# Side-chain changes in a minibinder against a NadR/Ttd14 AAA domain

The target is a bacterial NadR/Ttd14 AAA domain-containing protein, or possibly one domain of it.

Target sequence: MQHRHVILSGCSGGGKSTLLAELARRGHATVPEPGRRIVAEELRGEGRALPWVDLAAFARRAIALADRDRAQLPDTPGPVFFDRGLVDAAVALEHATGQPAAQTLRTRARFHDRVFLAPPWPEIHHPDPERRQDLQEGIREYHRLRAACQSLGYTPIILPKADVAARADLVLAHLA

Starting minibinder, 64 residues: MSRAERNMRLARIFRHDIMDSLRARRRAGDGDDDGDDDDAELLRMARDNFERWQAEQRRRRRRQ

Backbone model:
């Protein structure tokens, strides 16, 4: 089992990117999120797999990229922190198509049992009207993600609404 | 609510997440981080693409 592969996920806008940067600054290996990389690729092409164009296609691309990321990792000791990843992509595919995330993940190695989730934290969001209108849907999506992780046999650890150093300390303490 | 409507709601959440990621990288990458790094351009492209797509969806609904 890949006990070293640790998922960081959670609510959109919850400070996950800053935490990933701090963990990298402390010398830990990190893997960038699939979603941003897929969007970057699609915007320079035909755009058929953008999430607002075709969510299922986006999720399938995210699964494929997450698989490649894991396959390319060196066999070094210590945790590797994933900025979202395969579990998130499988849950998105289930949302888009009904294909159960458990089935998608059945043939793939598990991540560390603990999954760290950034909770809703609207006080740090970029201020814009579209974000405010979507706040409740974002909170619902966070709860769906947390529940999906639990049903897949993971233990969600909810990150405190605290400075990034305290968040990183907590994550590393749970892995020691 | 239809499957298409549910998928659009989630896609908007994903869009917010991706836009936040690009804004954060742009602020942190103040010119020193080169490869990902057309981040400002990528932010503009993502915004423009979504707006064009929304406008086209409104046009298609009117033609139905």
């Amino acid at each position: 089992m890949q006990h070293r592969h640790v998922i960081l996920s959670g609510c959109s806008g919850g400070g996950k990117s800053t935490l990933l940067a701090e963990l990298a600054r402390r010398g830990h290996a990190t893997v960038p999120e699939p979603g941003r990389r897929i969007v970057a690729e699609e915007l320079r092409g035909e755009g058929r797999a953008l999430p607002w164009v075709d969510l299922a296609a986006f999720a399938r691309r995210a699964i494929a990229l997450a698989d490649r990321d894991r396959a390319q990792l060196p066999d070094t000791p210590g945790p590797v922190f994933f900025d979202r990843g395969l579990v998130d992509a499988a849950v998105a595919l289930e949302h888009a198509t009904g294909q159960p995330a458990a089935q998608t993940l059945r043939t793939r190695a598990r991540f560390h049992d603990r999954v760290f989730l950034a909770p809703p934290w609207p006080e740090i969001h970029h201020p814009d009207p579209e974000r405010r209108q979507d706040l409740q849907e974002g909170i619902r999506e966070y709860h769906r993600l947390r529940a999906a992780c639990q049903s897949l046999g993971y233990t969600p650890i909810i990150l405190p609404k605290a400075d990034v150093a305290a968040r990183a300390d907590l994550v590393l303490a749970h892995l020691a | 609510m239809s499957r298409a409507e549910r998928n659009m709601r989630l896609a908007r959440i994903f869009r917010h997440d991706i836009m936040d990621s690009l804004r954060a990288r742009r602020r942190a990458g103040d010119g020193d981080d080169d490869g990902d790094d057309d981040d400002a351009e990528l932010l503009r492209m993502a915004r423009d693409n979504f707006e064009r797509w929304q406008a086209e969806q409104r046009r298609r609904r009117r033609r139905q």

The target's site has a largely nonpolar region, including V39, L43, P51, W52, L55 and F58, and a charged region, including E130, R131, D134 and E137. The binder's first helix meets both, while its second lies against target A40, L43, W52 and V53.

All structures and binding outcomes here are computed predictions, not laboratory measurements. Each mutant is compared with the parent, the best design up to that point, and its changes are carried forward only if it becomes the new parent.

1. The first mutant combines F14W and M19V. Binder F14 nestles among target P51, L55, F58 and A92, whereas M19 has no steady partner. Predicted affinity decreases. W14 keeps only F58 from that group, suggesting that the larger ring fits the pocket poorly, although this mutant cannot separate the two changes.

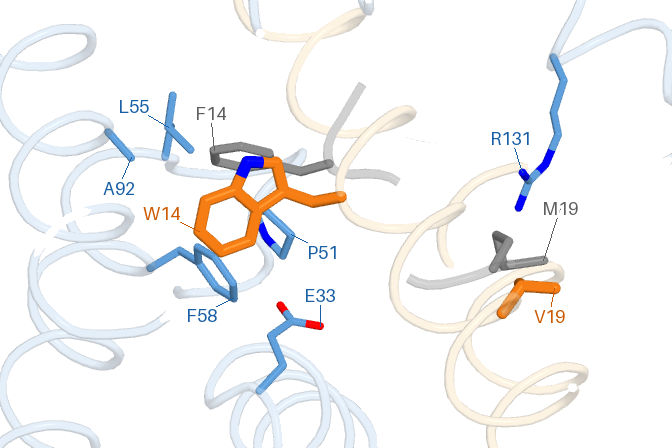
F14W and M19V with target P51, L55, F58, A92 and R131, showing old side chains in gray, new ones in orange and target residues in blue. The close-ups each come from a single predicted structure, whose polar contacts are dashed; the text counts only contacts that most of the models share.

2. R12Y replaces a first-helix arginine that forms a salt bridge with target D134. The result is a decrease in predicted affinity. Tyrosine still touches D134 but cannot pair with its charge, and the binder shifts on the target. The salt bridge probably helps position the helix.

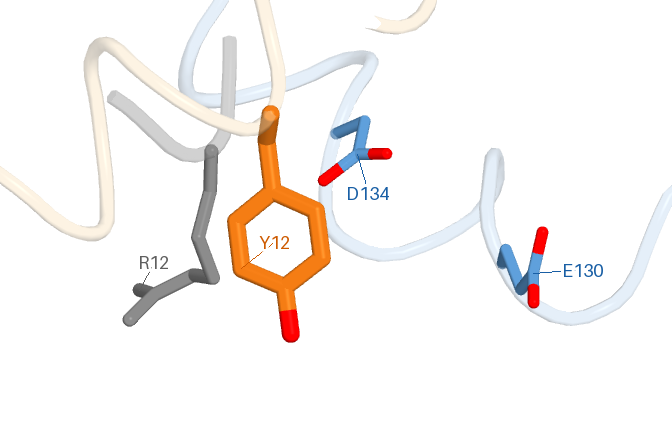
R12Y beside target E130 and D134.

3. Binder H16 lies against target E130, R131 and D134 and hydrogen-bonds to D134. With H16L, predicted affinity decreases. Leucine reaches only R131 and has no polar group to offer, which likely makes it a poor match for this charged patch.

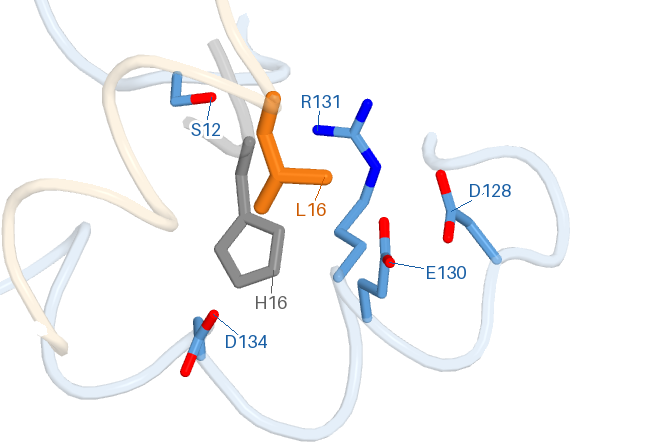
H16L among target E130, R131 and D134.

4. A24F places an aromatic ring late in the first helix, where alanine makes no steady target contact. Predicted affinity decreases sharply. F24 meets target S17, but farther back along the helix, binder N7, M8 and L10 lose touch with target L55, W52 and E141, respectively. The ring may disturb the seating of the helix, though milder setbacks show the same losses, so they do not explain the size of this one.

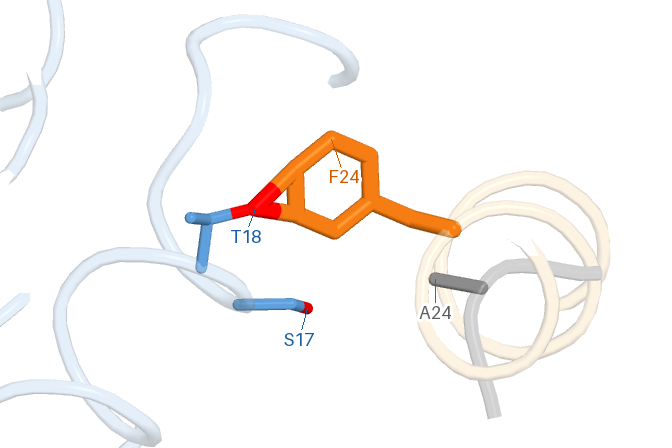
A24F near target S17 and T18.

5. L10K introduces a charge in place of a leucine that rests against target L55, H95 and E141. This change decreases predicted affinity. Lysine retains L55 and forms a salt bridge with E141, but it gives up H95 and approaches the positive target R144. Repulsion and poorer packing plausibly outweigh the new ion pair.

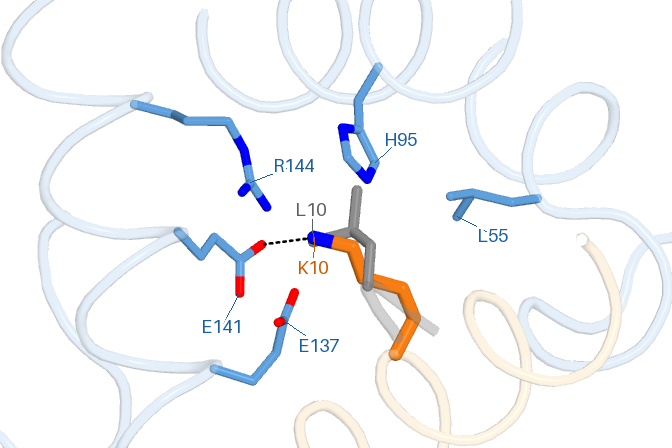
L10K with target L55, H95, E141 and R144.

6. R9Q and S21T are made together in the first helix. Binder R9 touches target E137 near the like-charged R140, and binder S21 hydrogen-bonds to target R36. A large decrease in predicted affinity follows. Q9 keeps the E137 contact, while T21 leans on R36 and hydrogen-bonds to target S17 instead. Losing a positive charge beside E137 could be costly, as could placing a β-branched residue in a helix, but neither change is isolated.

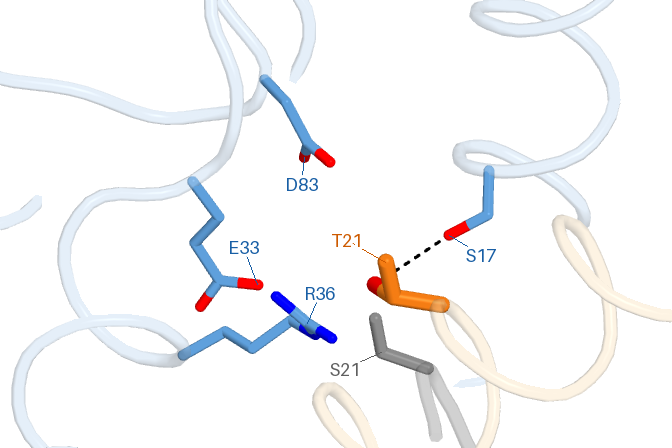
S21T with target S17, E33, R36 and D83.

7. L10V shortens the binder side chain that spans target L55, H95 and E141. Predicted affinity decreases. Valine holds L55 and H95 but no longer reaches E141. Taken with L10K, this suggests that the position benefits from both the length and the nonpolar character of leucine.

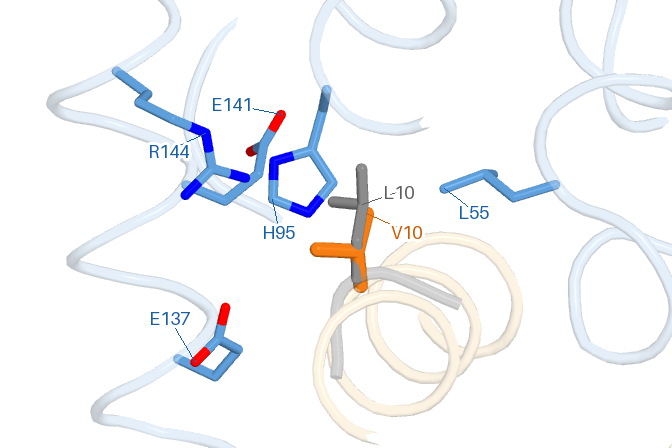
L10V with target L55, H95 and E141.

8. In the second helix, W53Q replaces a tryptophan lying against target W52 and V53. Predicted affinity increases, and this mutant becomes the parent. Glutamine touches the same residues, so the contacts do not explain the gain. A smaller, polar side chain may simply suit this edge of the interface.

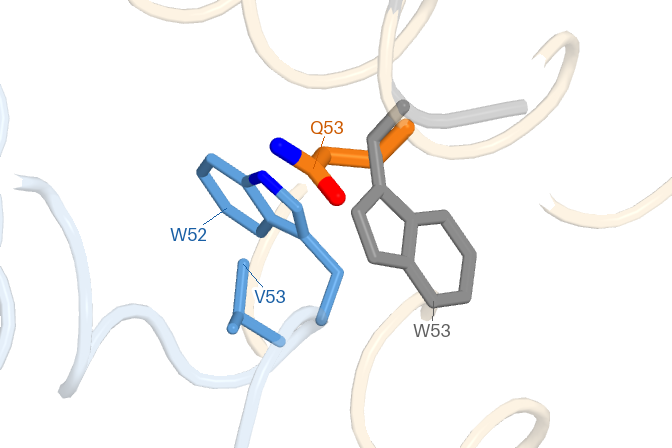
W53Q against target W52 and V53.

9. N7Q adds a methylene group to a first-helix asparagine that contacts target L55 and A96. Predicted affinity decreases steeply. Q7 keeps only L55; meanwhile binder R6 loses a backbone hydrogen bond to target H95, and binder F14 parts from target A92. The extra length may unsettle the neighboring contacts.

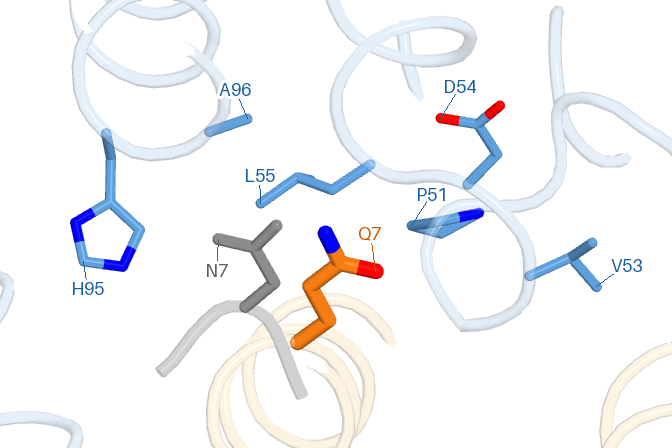
N7Q near target L55, H95 and A96.

10. H16L is now made in the parent carrying Q53, where the histidine touches target E130, hydrogen-bonds to D134 and has a backbone hydrogen bond with R131. Once more, predicted affinity decreases. Leucine is left resting on R131 with neither bond. The same result in two backgrounds supports a role for polar interactions here.

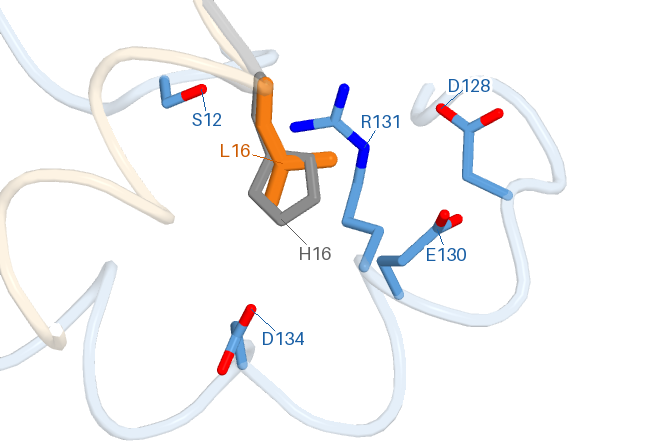
H16L with target D128, E130, R131 and D134.

11. N7D and A46I alter both helices. Binder N7 contacts target L55 and A96, while A46 only grazes target L43 and W52. The pair increases predicted affinity, and both changes join W53Q in the new parent. I46 settles against target V39 and W52, plausibly filling nonpolar space that alanine leaves open. D7, like Q7, keeps only L55, but it preserves the length of asparagine. Neither change can be credited alone.

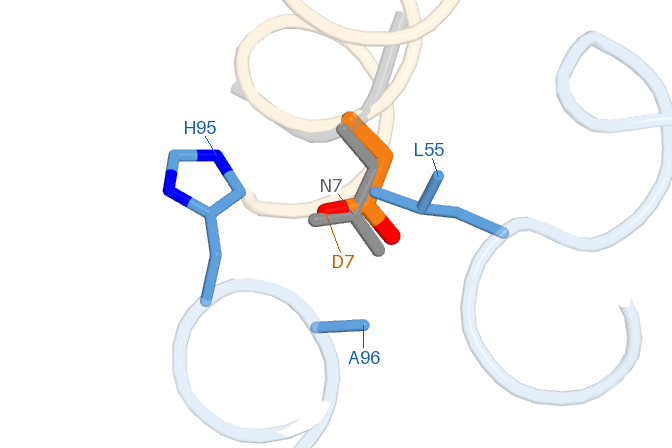
N7D near target L55, H95 and A96.

12. I13G is paired with M19V. Binder I13 covers target E137 and G138, and M19 has no lasting contact. Predicted affinity decreases. G13 merely brushes target S12 and E141, and V19 scarcely reaches target R131. Glycine removes packing surface and tends to destabilize helices, making it the likelier cause on chemical grounds.

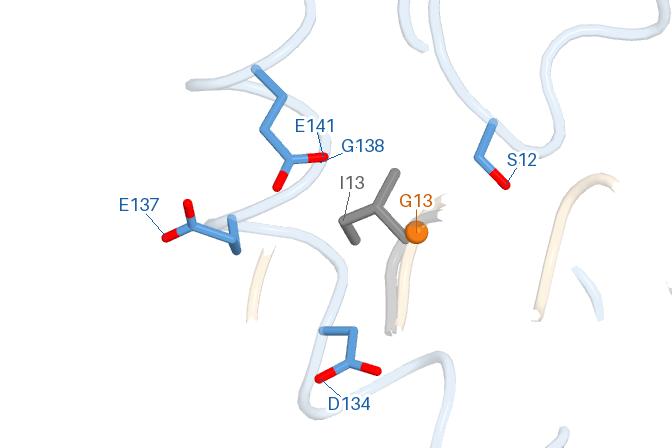
I13G with target S12, E137, G138 and E141.

13. Binder S21 sits against target E33 in the current parent, and S21R gives it a long, positive side chain. Predicted affinity is essentially unchanged, so the parent stays. Arginine forms salt bridges with target E33 and D83 but also comes close to target K16 and R84. Attraction and repulsion may roughly cancel.

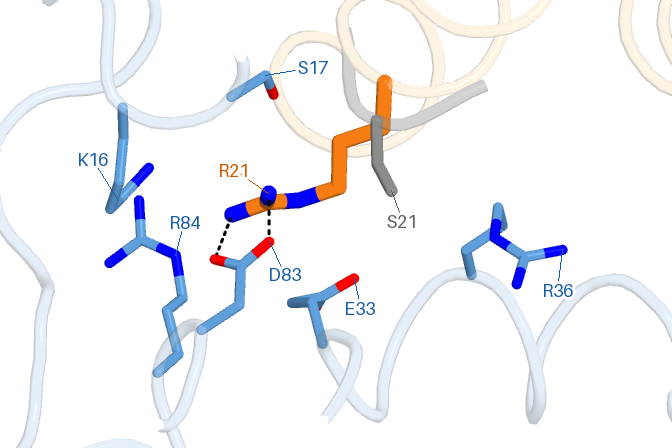
S21R among target K16, E33, D83 and R84.

14. This mutant carries R25F and L42Q. Binder R25 lies along target R36 despite their like charges, and L42, in the second helix, contacts target A40. Together the changes decrease predicted affinity. F25 keeps the R36 contact without the repulsion, but Q42 hardly reaches A40. The weakened nonpolar contact is one possible cause, though F25 may also contribute.

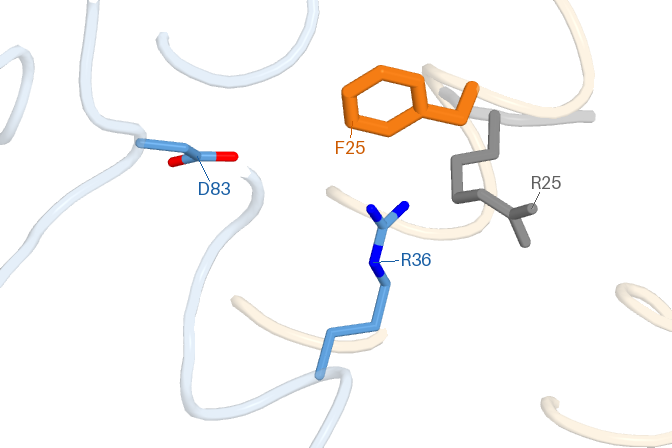
R25F beside target R36 and D83.

15. M45R replaces a second-helix methionine that touches target L43. Predicted affinity holds about level, and the change is not kept. Arginine preserves the contact and adds a hydrogen bond to the L43 backbone, while binder F14 and I18 lose target P51 and V39, respectively. These effects may offset each other.

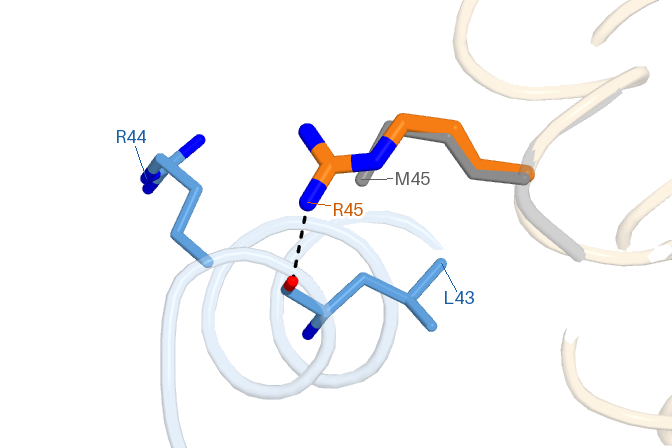
M45R beside target L43 and R44.

16. M19V is made alone, at a first-helix position with no steady target partner. There is little change in predicted affinity, and methionine stays. Valine only skims target R131. Its neutrality here points to I13G as the main source of the decrease in mutant 12.

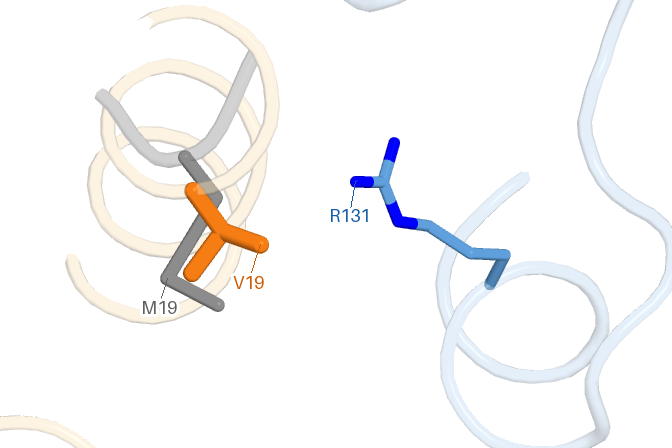
M19V near target R131.

17. I13G is combined with N49S. Binder I13 contacts target E137 and G138, while N49 touches target L43 and hydrogen-bonds to target W52. Predicted affinity decreases greatly. G13 has only a glancing contact with target S12, and S49 rests on W52 and keeps the hydrogen bond but loses L43. The drop exceeds that of mutant 12, suggesting that shortening residue 49 adds a cost, at least alongside G13.

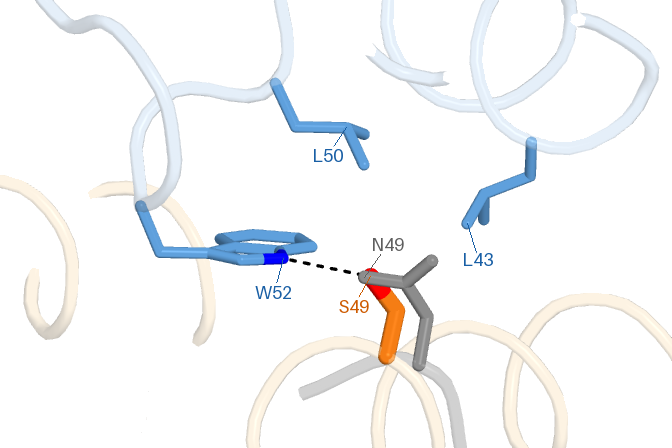
N49S with target L43, L50 and W52.

18. E51N removes a negative charge from a second-helix position that has no regular contact with the target. Predicted affinity remains about the same, and the parent is retained. Asparagine finds no partner either, which probably accounts for the lack of effect.

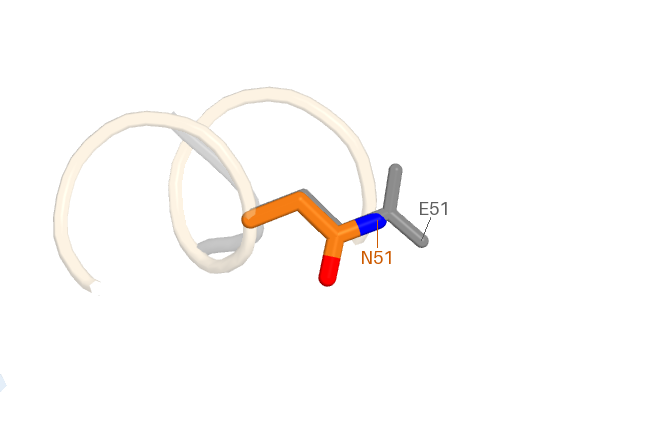
E51N, with no target residue close enough to be drawn.

19. A28R lengthens an alanine near the end of the first helix that makes no consistent target contact. The change leaves predicted affinity much as it is and is not adopted. Arginine reaches target A21, but this peripheral contact appears to add little.

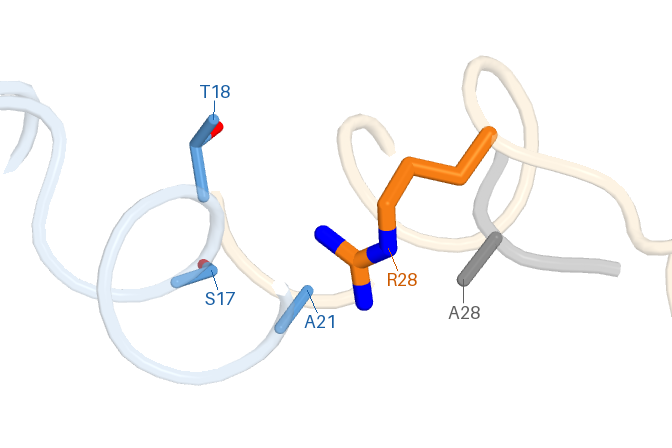
A28R near target S17, T18 and A21.

The best design is mutant 11, which carries N7D, A46I and W53Q. Its predicted affinity is far higher than that of the starting design, and its interface is modelled with confidence.

Final sequence: MSRAERDMRLARIFRHDIMDSLRARRRAGDGDDDGDDDDAELLRMIRDNFERQQAEQRRRRRRQ

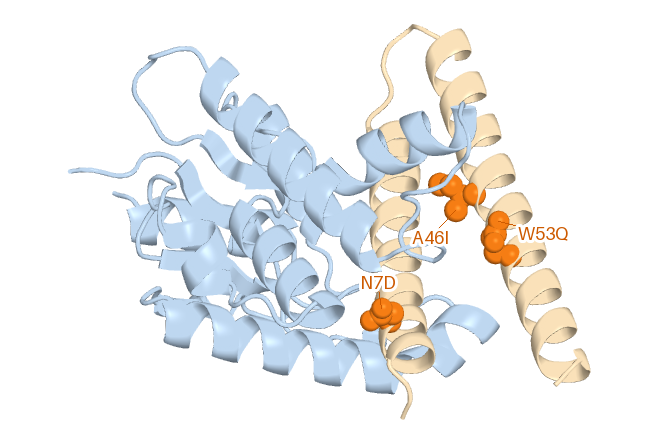
The final complex, with the target in pale blue, the binder in pale orange and the side chains changed by N7D, A46I and W53Q as orange spheres.

The predictions favor a first helix that matches both regions of the site. Its nonpolar positions are best served by leucine at 10 against target L55, H95 and E141, isoleucine at 13 over target E137 and G138, and probably phenylalanine at 14 in the pocket around target F58. Facing target D134, the preferred residues are a positive arginine at 12 and a hydrogen-bonding histidine at 16.

Around target W52, the predictions favor glutamine over tryptophan at binder position 53, probably asparagine at 49, and nonpolar isoleucine at 46, the last tested only together with aspartate at 7. The individual changes M19V, S21R, A28R, M45R and E51N bring no clear predicted benefit, even where they add salt bridges or a hydrogen bond. The changes to avoid are a longer amide at 7, a bulky ring at 24, a shorter or positive residue at 10, glycine at 13, and the loss of either polar interaction with target D134.